A methionine on a helix of the target, flanked by a glycine and by acidic side chains, gave this site its character: a small greasy patch in charged surroundings. The target was cytochrome C from Piscirickettsiaceae, and the binder was a helical minibinder of 94 residues. Every structure was computed, and the effect of each mutation was read from those predictions rather than measured.

Target sequence: MKTLAPYFMLVLCFISTQAWSESTDDREIIWVTDAEKTALLTEMRNFLGASQQILAAALSEEVDAIEAAARPVGVKLMKNTPDALKAKLPKGFGQLGSKTHLGFENIADEASGMGDTTLILQQLATLQTHCIACHARYQFKVAQIKK

Starting binder: NPLVEELIQLMKEIVEKYRKFDPDVHNNVMIMIDLIYKQNLTLEQIIKRLKTIKNYIMRFFEFLKEEDGVDIEEIEEKKQQLTDQYNELEEAAK

Structure prediction before any mutation:
Amino acid sequence: MKTLAPYFMLVLCFISTQAWSESTDDREIIWVTDAEKTALLTEMRNFLGASQQILAAALSEEVDAIEAAARPVGVKLMKNTPDALKAKLPKGFGQLGSKTHLGFENIADEASGMGDTTLILQQLATLQTHCIACHARYQFKVAQIKK
Amino acid sequence: NPLVEELIQLMKEIVEKYRKFDPDVHNNVMIMIDLIYKQNLTLEQIIKRLKTIKNYIMRFFEFLKEEDGVDIEEIEEKKQQLTDQYNELEEAAK
């Protein structure tokens, strides 16, 4: 009878972990191949890296570094999406992706133009709302193989 | 400068007309225009700012061509009008 407290604590921990494990990611699933998922996640890391580099360079007023960080992830990269992958992407995903690439291109243009770092930071903040919206709505999964 | 004001008015009209497709484009263009009035820029600097706004609107037009319910011919007409007015301003400033 003196051991009921340890059993109760174990049950509470088990219930909490089950509820946490059953906590669902109810975002829309985009079914892709393993190679496609790897490529998409690499692009997401490239966007995060560019965003950090733009922020750091803007704070240091290094305008040439802003352009160098933004231009590679702009509209040129958008054109390289394979048709097979493009066919799998929901229209809303494609719209947010386009706005993201265009946002980076616009930052690069300001950096090569007037180089107003305050405006660049504002454009980055607006661009990042597209990142947030996309990551709140979509997830990637690799299709399971059936016999 | 009357060419500057005419181009700014055209830019405002374009981004207001298509505001529902991306309200952030409208907001960003209006902010960039406001900086022209706030920053005591030279004519050369104003033209450089307007070139950036023009390119931003041009990219927005390419986005719009993928949207439902847009008149492609109207978009191409607005693109040409914007290009022509910017080129007229740039040439006049030489």

In the starting complex, the binder's third helix ran along the target from that methionine, Met114, past Asn106 to Leu102 and Lys99. Its second helix lay against the target's Leu119, Gln122 and Thr126. All mutations were made in the binder, each on the best design so far.

## Valine at position 28

With valine in place of Asn28, computed binding went down. The asparagine, on the second helix, only grazed the target's Thr126, and valine made similarly faint contact with Gln123 and Thr126. An amide may have suited these polar neighbours better, but such light contacts explained little.

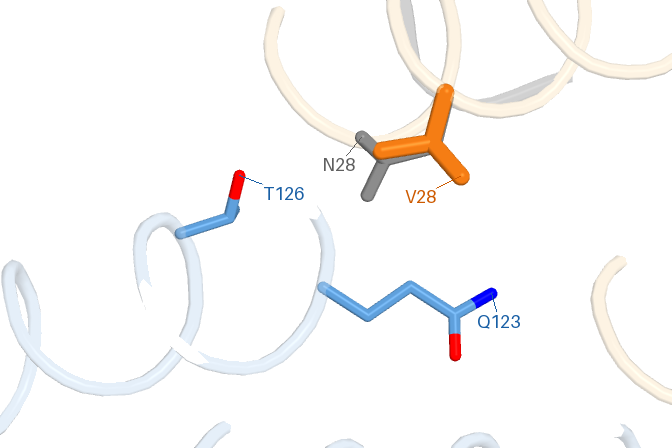
Valine (orange) in place of the binder's Asn28 (gray), with the target's Gln123 and Thr126 in blue. These views use one predicted model apiece and draw its polar contacts as dashes; the description keeps to bonds found in a majority of the models.

## Threonine at position 39

Threonine in place of Gln39 left computed binding about level. This loop glutamine had hydrogen-bonded to the target's Asp116, whereas the shorter threonine found no lasting partner. The bond apparently contributed little, as is common where water can replace it. Glutamine was retained.

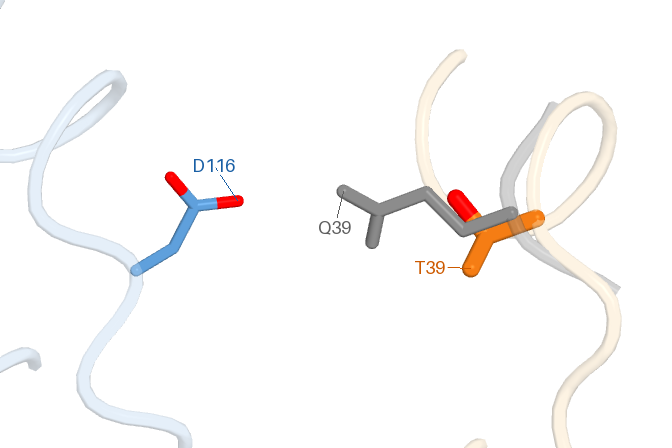
Threonine in place of Gln39, with the target's Asp116.

## Lysine at position 49

Lysine in place of Arg49 sent computed binding sharply down. From the third helix, arginine had formed salt bridges with the target's Glu110 and Asp116 while resting against Met114. The lysine variant could not be placed reliably on the target. Positive charge alone was evidently insufficient, perhaps because lysine lacks the broad, flat guanidinium group that can hydrogen-bond in several directions.

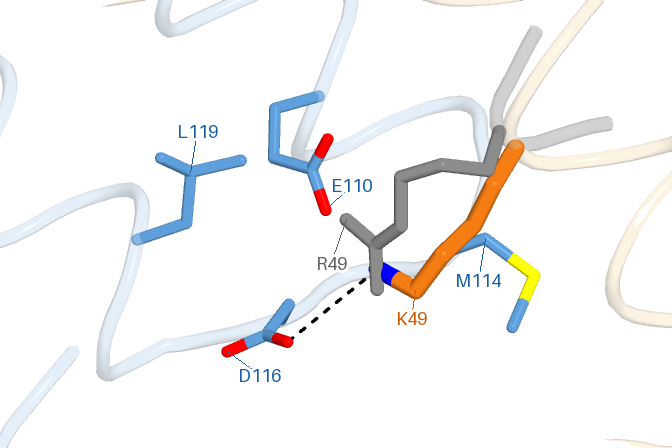
Lysine in place of Arg49, with the target's Glu110, Met114, Asp116 and Leu119.

## Isoleucine at position 35

When isoleucine stood in place of Leu35, on the second helix, computed binding fell. Both side chains lay against the target's Leu119, but the variant lost the hydrogen bond from binder Gln39 to target Asp116. Since that bond had already seemed dispensable, a poorer fit of the beta-branched side chain was the likelier cause.

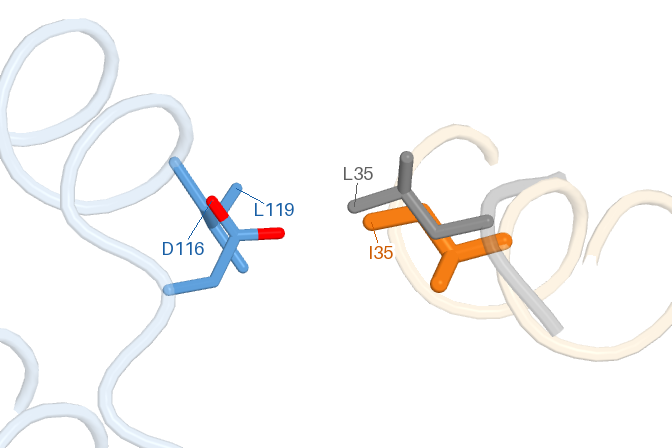
Isoleucine in place of Leu35, with the target's Asp116 and Leu119.

## Glutamate at position 35

Glutamate in place of Leu35 also took computed binding down. The hydrophobic contact with the target's Leu119 disappeared, and the new carboxylate sat near its Asp116, where repulsion probably added to the cost.

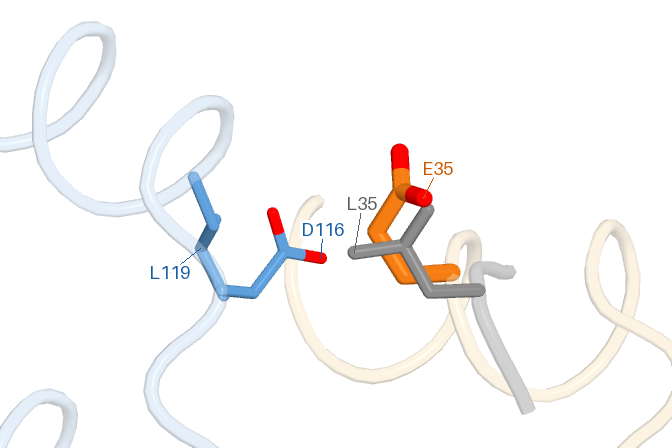
Glutamate in place of Leu35, with the target's Asp116 and Leu119.

## Tyrosine at position 52

With tyrosine in place of Thr52, computed binding went down steeply. Threonine, on the third helix, had just brushed the target's Asp109 and Glu110. The variant gave no trustworthy arrangement of the complex, so crowding by the large ring was only a plausible explanation. The starting binder remained the best design so far.

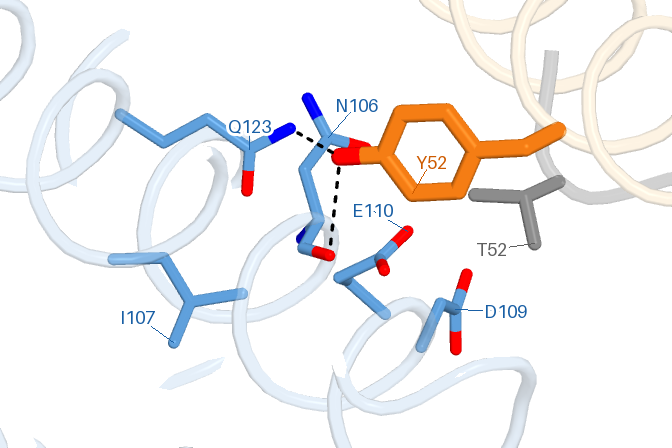
Tyrosine in place of Thr52, with the target's Asn106, Ile107, Asp109, Glu110 and Gln123.

## Glutamine at position 67

Glutamine in place of Glu67 brought computed binding up. Either residue hydrogen-bonded from this loop to the target's Gln95, so the contacts did not explain the gain. Possibly a neutral amide was cheaper to draw away from water than a carboxylate. The mutation was carried forward.

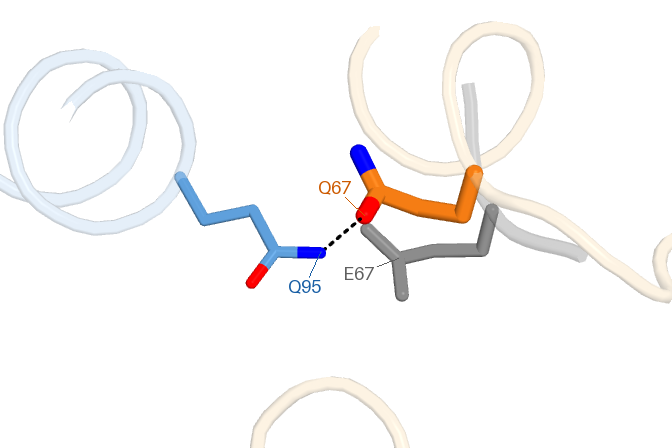
Glutamine in place of Glu67, with the target's Gln95.

## Tyrosine at position 67

With tyrosine in place of the new Gln67, computed binding held steady. The ring leaned on the target's Gln95 instead of hydrogen-bonding to it, and binder Tyr56 gained contact with target Leu102. Packing may have made up for the lost bond, but without a clear advantage, glutamine stayed.

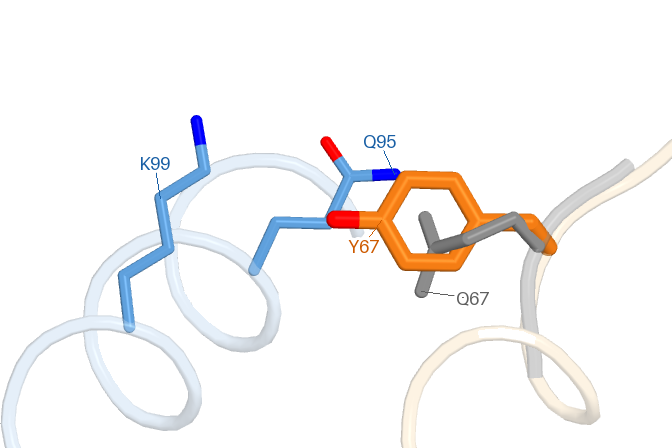
Tyrosine in place of Gln67, with the target's Gln95 and Lys99.

## Tryptophan at position 63

Tryptophan in place of Phe63 scarcely moved computed binding. On the third helix, phenylalanine had covered the target's Ser98, Lys99 and Leu102, and tryptophan kept all but Ser98. Elsewhere, binder Asp22 gained a salt bridge to target Lys99, while binder Arg59 lost its bridge to target Glu105. These changes may have cancelled out, and the mutation was not kept.

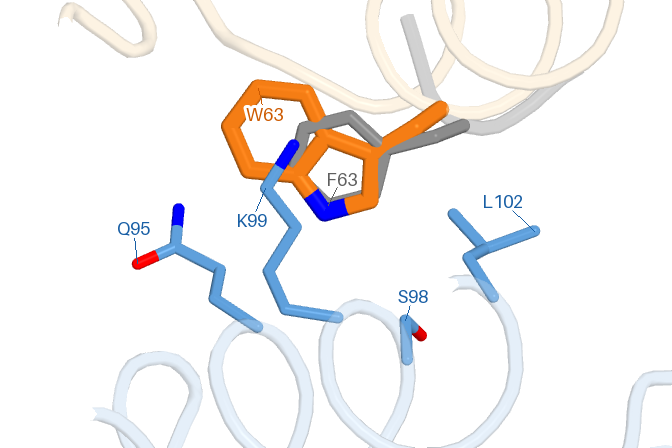
Tryptophan in place of Phe63, with the target's Gln95, Ser98, Lys99 and Leu102.

## Lysine at position 28

Lysine in place of Asn28 drove computed binding far down. Asparagine had hardly reached the target's Thr126, yet the variant had no dependable placement, leaving no new contacts to interpret. Together with the valine result, this suggested a preference for a small, neutral, polar side chain.

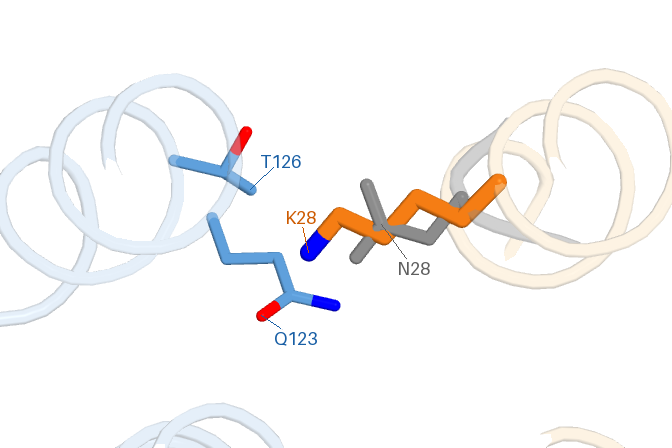
Lysine in place of Asn28, with the target's Gln123 and Thr126.

## Isoleucine at position 52

With isoleucine in place of Thr52, computed binding went up. In the best design so far, threonine had rested against the target's Asp109. Isoleucine reached its Gly113 and Met114 instead, while binder Gln45 lost contact with that methionine. Glycine leaves the surface of a helix open, and a medium-sized hydrophobic side chain probably fitted there as the bulkier tyrosine could not. Ile52 was carried forward alongside Gln67.

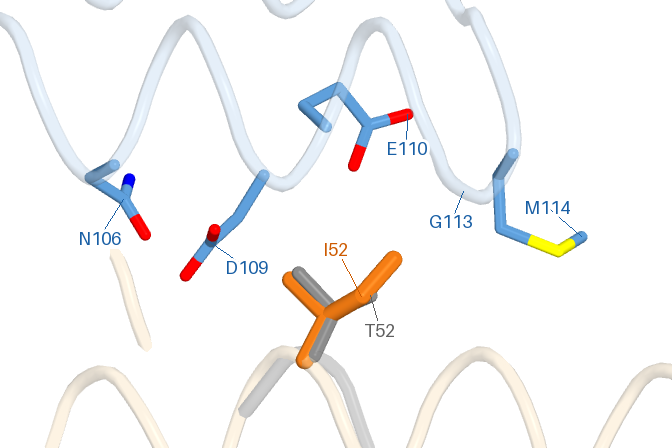
Isoleucine in place of Thr52, with the target's Asn106, Asp109, Glu110, Gly113 and Met114.

## Tyrosine at position 21

Tyrosine in place of Phe21 left computed binding essentially unchanged. From the first helix, either ring made only glancing contact with the target's Lys99, so the added hydroxyl seemed to have little to engage. Phenylalanine stayed.

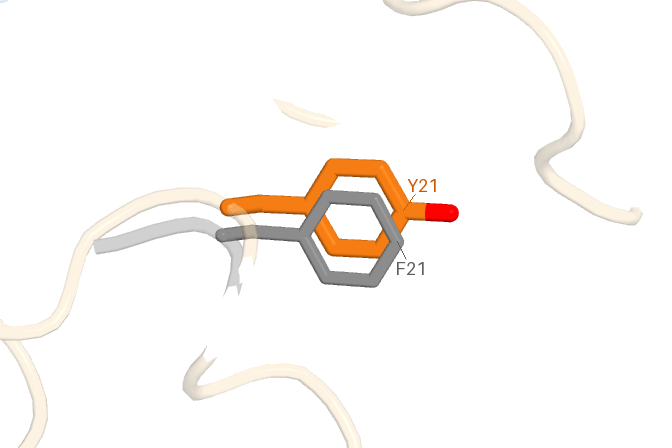
Tyrosine in place of Phe21, with no target residue near enough to be drawn.

## Phenylalanine at position 49

When phenylalanine was put in place of Arg49, computed binding plunged. At this stage arginine bridged to the target's Glu110 and lay against Met114, whereas the variant's position on the target was uncertain. An aromatic ring can suit a methionine, but presumably could not make up for the salt bridge.

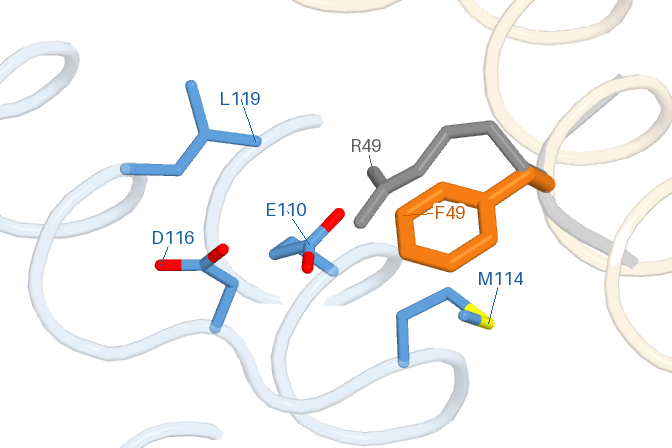
Phenylalanine in place of Arg49, laid onto the earlier design's pose, with the target's Glu110, Met114, Asp116 and Leu119.

## Asparagine at position 49

Asparagine in place of Arg49 likewise sent computed binding far down, and no convincing complex emerged. Though polar, asparagine is uncharged and was probably too short to replace arginine's contacts with the target's Glu110 and Met114. Taken together, the variants here implied that charge, reach and shape all mattered. Arginine was retained.

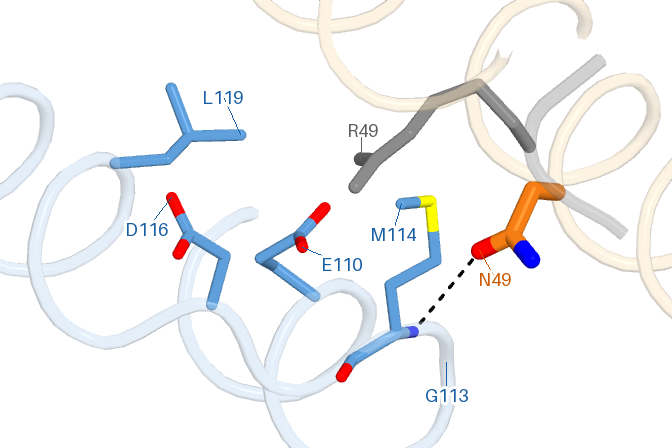
Asparagine in place of Arg49, with the target's Glu110, Gly113, Met114, Asp116 and Leu119.

## Methionine at position 56

With methionine in place of Tyr56, computed binding rose. Both residues sat against the target's Asn106, and the differences appeared farther along the third helix. Binder Arg59 gained a hydrogen bond to Asn106 and no longer lay near the target's like-charged Arg71, although it gave up its salt bridge to Glu105. Binder Phe63 also picked up contact with target Leu102. The slimmer, flexible methionine may have let its neighbours settle more favourably, and it was kept.

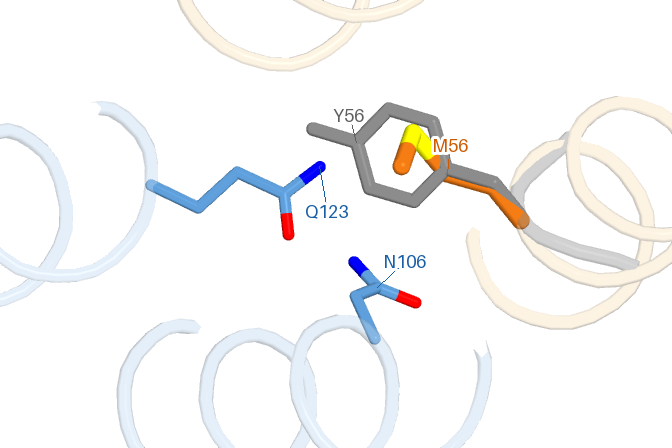
Methionine in place of Tyr56, with the target's Asn106 and Gln123.

## What this target wanted

The best design overall carried isoleucine in place of Thr52, methionine in place of Tyr56 and glutamine in place of Glu67. Its computed binding was far above that of the start, and its interface was predicted with confidence.

Final binder: NPLVEELIQLMKEIVEKYRKFDPDVHNNVMIMIDLIYKQNLTLEQIIKRLKIIKNMIMRFFEFLKEQDGVDIEEIEEKKQQLTDQYNELEEAAK

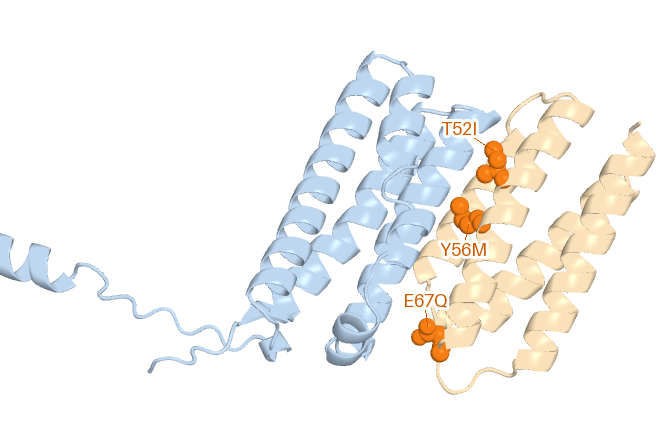
The whole final complex, with the target pale blue, the binder pale orange and the side chains that differ from the start as orange spheres.

The predictions favoured an interface carried mainly by the binder's third helix. Arginine at 49 paired with the target's Glu110, and a medium-sized hydrophobic residue at 52 covered its Gly113 and Met114, helped by binder Lys48. Flexible methionine at 56 met target Asn106, beside binder Arg59 and its salt bridge to target Asp109. Either aromatic ring tried at 63 served against the target's Lys99 and Leu102, and in the following loop a neutral residue at 67 was preferred opposite target Gln95.

On the second helix, the predictions favoured small, polar asparagine at 28 and leucine at 35, although neither was a main contact in the final complex. They argued against replacing Arg49, even with lysine, and against a bulky ring at 52, valine or especially lysine at 28, and beta-branching or negative charge at 35.